Reading the interface of a minibinder against an M1 aminopeptidase domain

A phenylalanine sits near the start of a short helix on the target, the C-terminal domain of a peptidase M1 alanyl aminopeptidase from Pseudomonadota. Beside it runs a mostly helical surface of leucines and aromatic rings, bordered by charged residues. The binder is a helical miniprotein of 88 residues. Structures and binding changes alike are computed, not measured, and reflect a structure prediction model's assessment of each variant's interface.

Target sequence: MGTPNRIHAVSGGLAANPVNTWSFGVDHFIELAAYLDEKNPILGSRLLQVLSRWYTLAEPQRSQVQQALKALQPKVKSKNVAETLNSLLSI

Starting binder: QKKEEIKRAKIKQKILKRRMKRIIKEMKERGSANEREARELIKELIDLYKELSEIKENNPDDEDIKVLIVFLDYLIIEFLETIVEFLQ

Structure prediction before any mutation:
């Protein structure tokens, strides 16, 4: 089950614009964590902790998550989100 | 009135929860998922979170809004956990 998902990860309309699509909206969760950095940093930290095993994801999701986490690093201000983010990226 | 706003948000959260459970069931039992539906639900959960946050700012001592936000926290976490498992 660690193989790339061979099943219906893609619906009939998704092929039209796959370049900007992250698998199942993981990018939206990372954006939410950035929003929560100010509003609810405890929840923001918890969301990022779900991605604690991001390095086990198949490509291209693994690289996309890594790039998004690195891009988030300079923007976070809360201690909670920053500590979690640094931990994720230091593996 | 402000209670009506909270009531409508509660109904919206229940609808989103039902949609989420259906998608989770498909992922876990059938090994399949409609990526467009999942992305749409994520956006709606996030929009609802922002809506509830605004209601809480306007009603900081209301217990109903606090409970709704806590419940939505759990929904969002559960959905992300399921998605990450599905992608592994």
């Amino acid at each position: 089950m660690g193989t790339p998902n061979r099943i219906h990860a893609v619906s009939g309309g998704l092929a039209a614009n796959p370049v900007n699509t992250w698998s199942f909206g993981v990018d939206h969760f990372i954006e939410l964590a950035a929003y929560l950095d100010e509003k609810n940093p405890i929840l923001g930290s918890r969301l990022l902790q779900v991605l604690s095993r991001w390095y086990t994801l198949a490509e291209p999701q693994r690289s996309q998550v890594q790039q998004a986490l690195k891009a988030l690093q300079p923007k976070v201000k809360s201690k909670n989100v920053a500590e979690t983010l640094n931990s994720l990226l230091s593996i | 009135q402000k209670k009506e706003e909270i009531k409508r948000a509660k109904i919206k959260q229940k609808i989103l929860k039902r949609r989420m459970k259906r998608i989770i069931k498909e992922m876990k039992e059938r090994g399949s998922a409609n990526e467009r539906e999942a992305r749409e639900l994520i956006k709606e959960l996030i929009d609802l979170y922002k809506e509830l946050s605004e209601i809480k700012e306007n009603n900081p001592d209301d217990e109903d809004i606090k409970v709704l936000i806590v419940f939505l926290d759990y929904l969002i976490i559960e959905f992300l956990e399921t998605i990450v498992e599905f992608l592994q």

That phenylalanine is target F24, initially surrounded by binder M27, A33, E35, A38, R39, I83, F86 and L87. The binder's second helix continues along target H28, L32 and Y35, while its third covers target F29, L43, L47 and V50. Every edit is made in the binder, and each candidate is compared with the baseline, the best design up to that point.

Q: What does K50I do in the second helix?

A: The candidate is predicted to bind more weakly. Isoleucine lies against target Y35 just as lysine did, but binder K43 loses contact with target H28. A long, charged side chain may suit this edge of the site better than a branched, nonpolar one. The baseline stays.

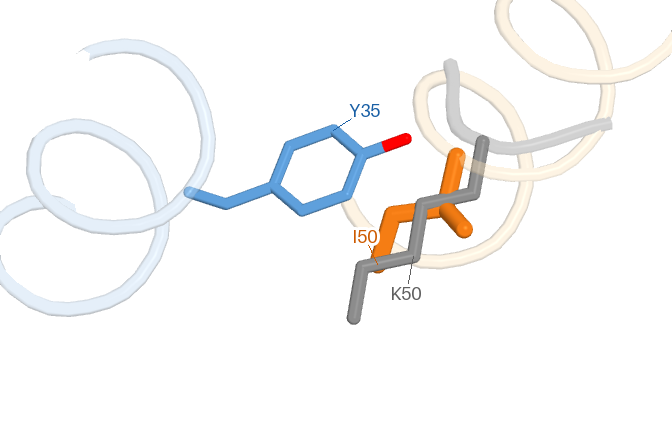
K50I beside target Y35, with the old side chain in gray, the new one in orange and the target's residues in blue. These views use one predicted model apiece and draw its polar contacts as dashes; only those that persist from model to model count as bonds in the text.

Q: How does I77D, in the third helix, fare?

A: It is predicted to be neutral and is not kept. Isoleucine touched target L43, R46, L47 and V50. In a different pose, aspartate keeps the first two and forms a salt bridge with target R46. The charge pairing may make up for the lost hydrophobic contact.

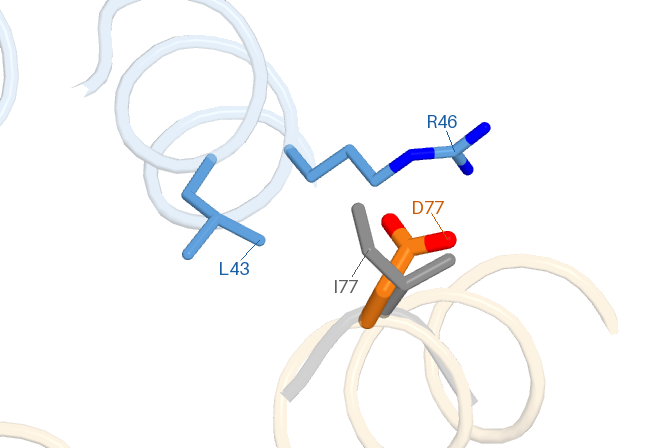
I77D with target L43 and R46, the old binder overlaid on the new pose.

Q: What follows from E35K in the second helix with L80I in the third?

A: The pair ranks lower and is dropped. Lysine stays against target S23 and F24 but lacks glutamate's hydrogen bond to the F24 backbone. Isoleucine keeps target F29 and V50 without reaching L47 and L51 as leucine did, and binder I42 loses target F29. Thinner hydrophobic packing is a plausible cause, though neither edit is tested alone.

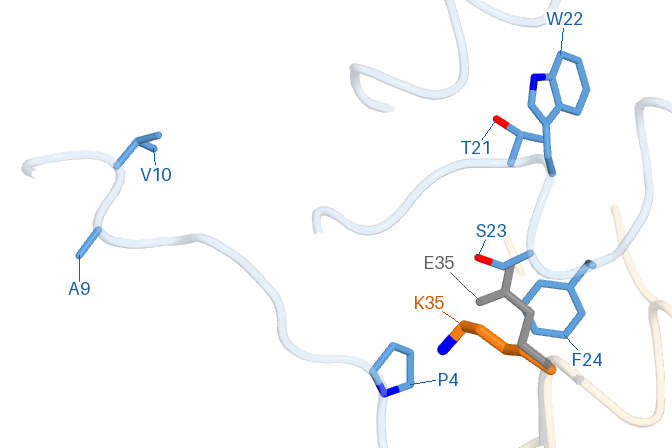
E35K among target residues including T21, W22, S23 and F24.

Q: And K50E with F86Q, one in each of those helices?

A: This candidate is predicted to bind far more weakly and is discarded. Binder K50 rested on target Y35 and binder F86 on target F24, but the variant has no reliable placement from which to read new contacts. Either the charge reversal or the loss of an aromatic ring could be responsible.

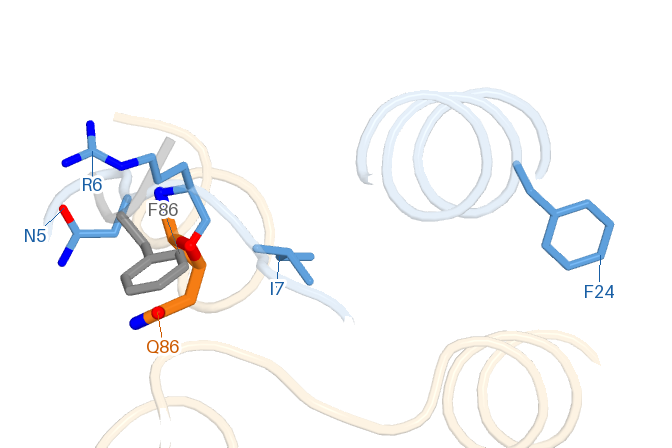
F86Q with target N5, R6, I7 and F24.

Q: What about G31T, in the loop after the first helix?

A: The edit is predicted to be harmless, with no gain, so the baseline stands. Neither glycine nor threonine touches the target consistently, which may explain the tolerance. Binder Y49 loses target Y35 at no apparent cost.

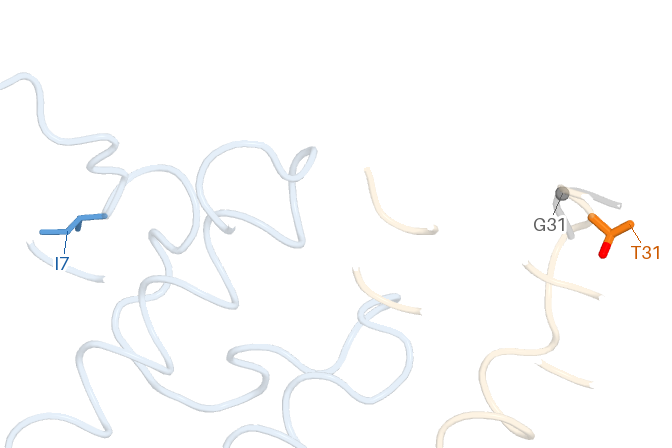
G31T with target I7.

Q: How does the third helix take I83T?

A: I83T is predicted to be highly deleterious and is rejected. Isoleucine lay against target F24 and F29, and with threonine the model cannot place the binder with confidence. Threonine is also branched, but smaller and polar, so these rings probably need a fully hydrophobic partner.

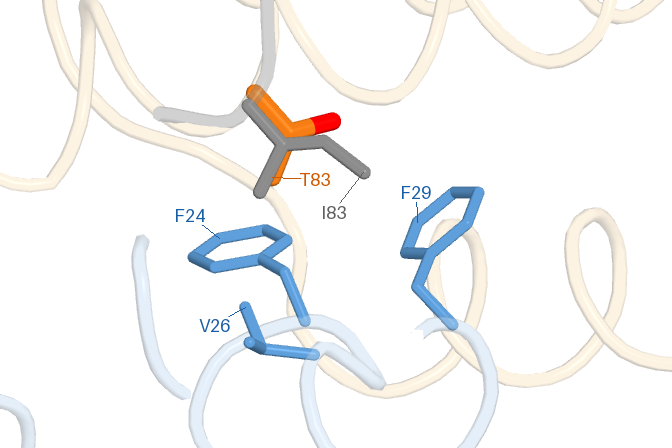
I83T with target F24, V26 and F29, the variant overlaid on the earlier design's pose.

Q: What happens with A33V in the loop and E81N in the third helix?

A: Together they are computed to be unfavorable and are set aside. Valine lacks alanine's contact with target F24, and asparagine only grazes target V50, where glutamate packed. Binder M27 and A38 also leave target F24, and binder R39 loses its hydrogen bond to the target W22 backbone. The larger loop residue may disturb this end of the interface, but its effect is not isolated.

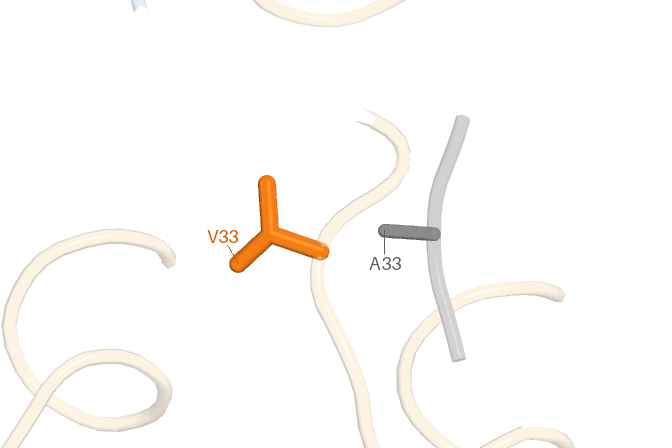
A33V, with the old binder overlaid on the new pose and no target residue near enough to draw.

Q: How do three methionines, I42M, K50M and L87M, compare?

A: They rank lower and are not adopted. In the second helix, M42 keeps target G25 but gives up H28 and F29, while M50 still meets target Y35. In the third, M87 keeps target F24 and trades S23 for V26, L57 and Q61. Binder I77 also loses target L43. New contacts at the margin may not repay losses in the middle.

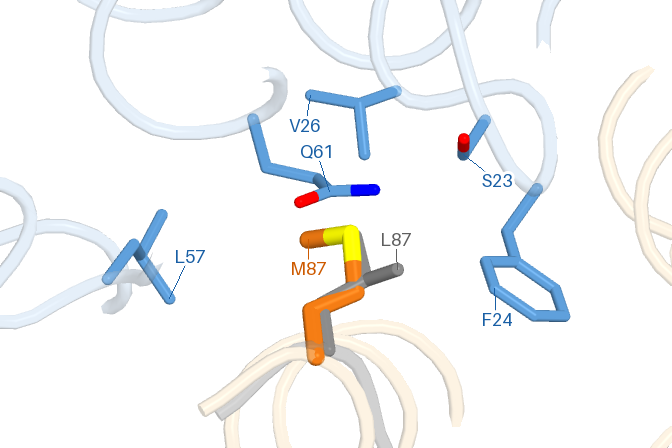
L87M with target S23, F24, V26, L57 and Q61.

Q: What comes of E35L and I46L, both in the second helix?

A: Predicted binding is about unchanged, and the baseline remains. The pose shifts: position 35 moves from target S23 and F24 to N20, and position 46 keeps target L32 while exchanging H28 for E31. Binder M27, A33 and A38 leave target F24, and binder K50 gains a salt bridge with target E31. Gains and losses may cancel.

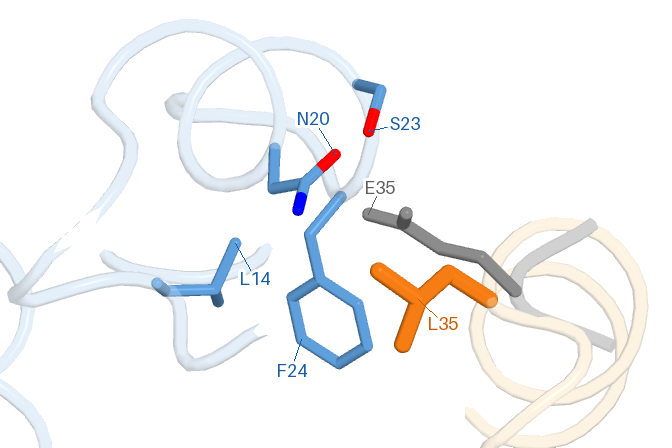
E35L with target L14, N20, S23 and F24, the old binder overlaid on the new pose.

Q: What does E35S do by itself?

A: It is predicted to bind more tightly and becomes the baseline. Serine stays against target S23 and F24 without glutamate's backbone hydrogen bond, so that bond appears dispensable. The contacts show no gain to explain the result, though a small, uncharged residue may fit more easily here.

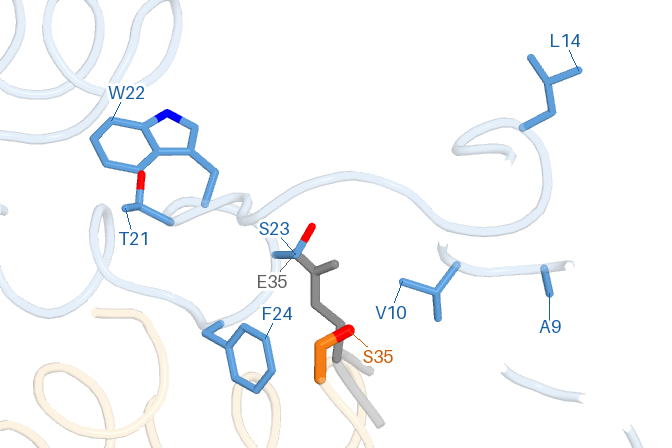
E35S among target residues including W22, S23 and F24.

Q: What is the effect of E57T in the second helix with V84L and F86L in the third?

A: The set is predicted to be harmful and is not retained. Threonine cannot replace glutamate's salt bridge with target K39. Position 84 keeps target V50 but loses W54, and position 86 lets go of target F24, as do binder M27, A33 and S35. Both ends of the interface lose contacts, so no single edit can be blamed.

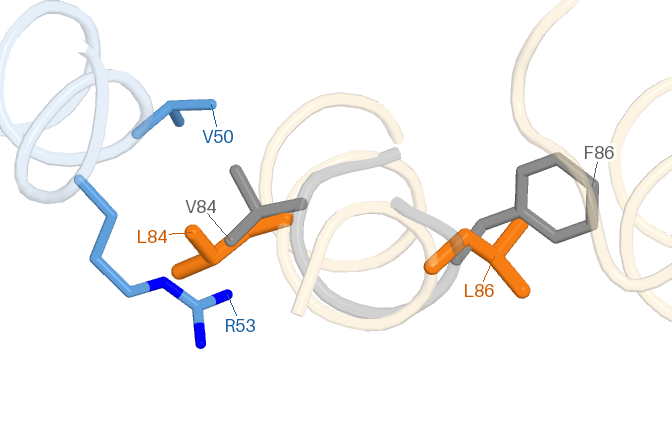
V84L and F86L with target V50 and R53, the old binder overlaid on the new pose.

Q: How do S35P and I42F in the second helix fare with F86Y in the third?

A: The candidate ranks higher, and all three edits carry forward. Phenylalanine 42 adds target H28 to the G25 and F29 that isoleucine touches in the baseline, and binder K50 gains a salt bridge with target E31. Proline only brushes target F24, while binder Y86, M27 and A33 no longer hold it. Binder R39 loses its bond to the target W22 backbone. A ring packed against the target's histidine and phenylalanine may outweigh these losses, but the credit is shared.

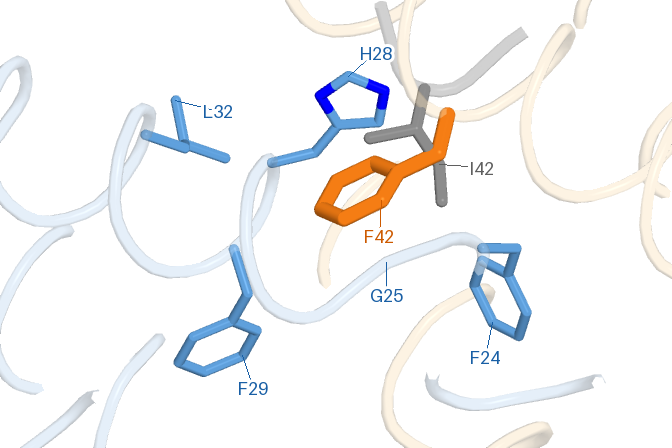
I42F with target F24, G25, H28, F29 and L32.

Q: What does D47S change in the second helix?

A: It is predicted to be deleterious, so aspartate stays. Neither residue has a lasting contact with the target, leaving the result unexplained by the interface. Aspartate might support the helix by pairing with nearby binder lysines.

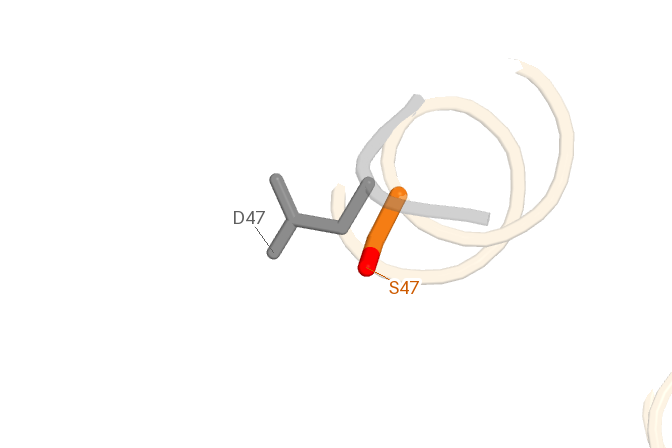
D47S, with no target residue near enough to draw.

Q: What about L45F in the second helix together with E81N?

A: The pair is computed to be favorable and forms the new baseline. Phenylalanine reaches target L32, whereas leucine made no regular target contact. Position 81 only skims target V50, before and after. Binder I46 gains target E31, and binder L80 loses target L47. Added hydrophobic cover from the larger ring is a likely explanation, although L45F is not tested alone.

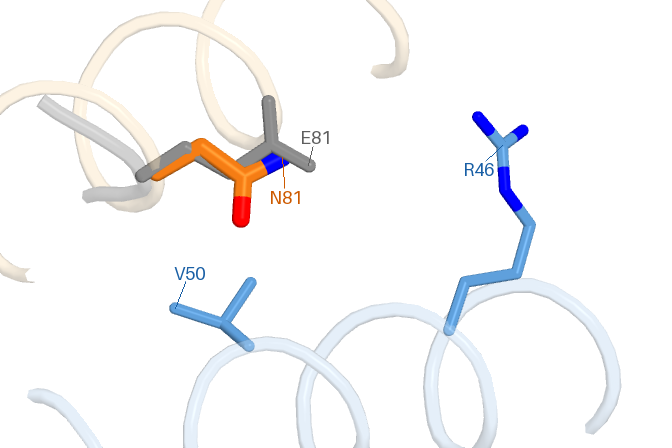
E81N with target R46 and V50.

Q: How does I46L behave alone on this baseline?

A: The candidate is predicted to bind more weakly and is dropped. Leucine keeps target E31 and L32 but loses H28. Binder F42 gains target L32, yet binder K43 loses its salt bridge with target E31 and binder Y49 leaves target L43. Isoleucine's shape may seat this helix better. The earlier neutral result with leucine came with E35L and a different baseline.

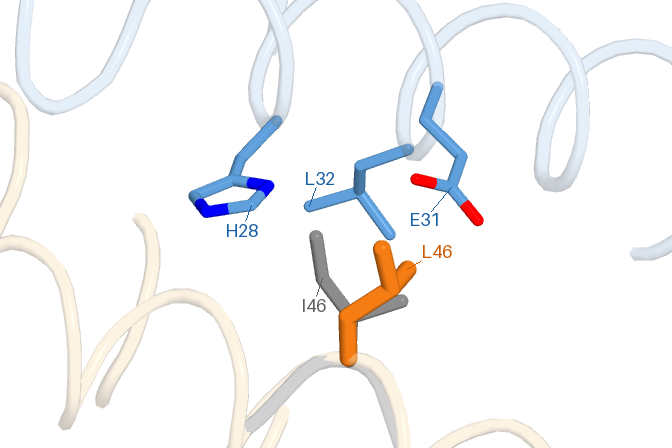
I46L with target H28, E31 and L32, the old binder overlaid on the new pose.

Q: And I46L alongside G31E in the loop and E63K in the third helix?

A: This also ranks lower, leaving the baseline in place. Binder positions 31 and 63 stay clear of the target before and after. Leucine again misses target H28, and the same K43 and Y49 contacts disappear. Binder I76 and L80 gain target L47 and binder N81 gains target V50, while binder V84 loses target W22. The repeated pattern suggests that I46L is the main liability.

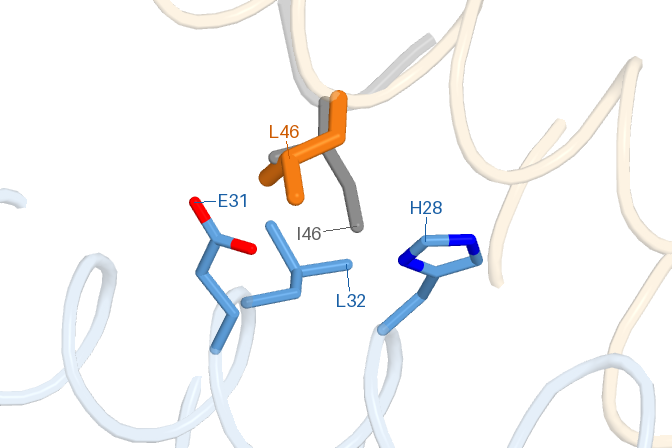
I46L with target H28, E31 and L32.

The best design overall carries E35P, I42F, L45F, E81N and F86Y. It ranks far higher than the start, and its interface is predicted with confidence.

Final binder: QKKEEIKRAKIKQKILKRRMKRIIKEMKERGSANPREARELFKEFIDLYKELSEIKENNPDDEDIKVLIVFLDYLIIEFLNTIVEYLQ

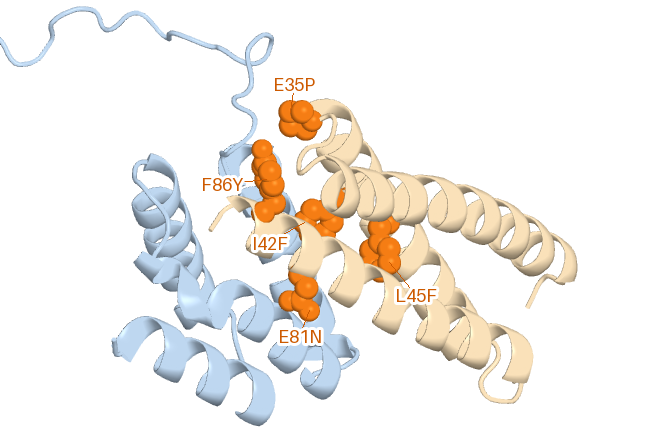
The whole final complex, with the target in pale blue, the binder in pale orange and the side chains that differ from the start as orange spheres.

The predictions favor a hydrophobic center built from the binder's second and third helices. Binder F42 covers target G25, H28 and F29, and binder F45 reaches target L32. Aromatic rings suit both positions, although each arrived with other edits. Isoleucine is preferred at 46, against target H28 and L32, and at 83, against target F24. Binder Y49, I77, L80, V84 and L87 extend the packing over target Y35, L43, L47, V50 and W22, though position 77 also tolerates an aspartate that pairs with target R46.

Around this center, the modelled complex matches charges: binder R39 with target D27, binder K43 and K50 with target E31, and binder E57 with target K39. Position 35 does best in designs with a compact, uncharged residue. The predictions argue most strongly against threonine at 83 and against K50E combined with F86Q. They also disfavor serine at 47, leucine at 46 in the final setting, and replacing K50, since every candidate without that lysine ranks lower.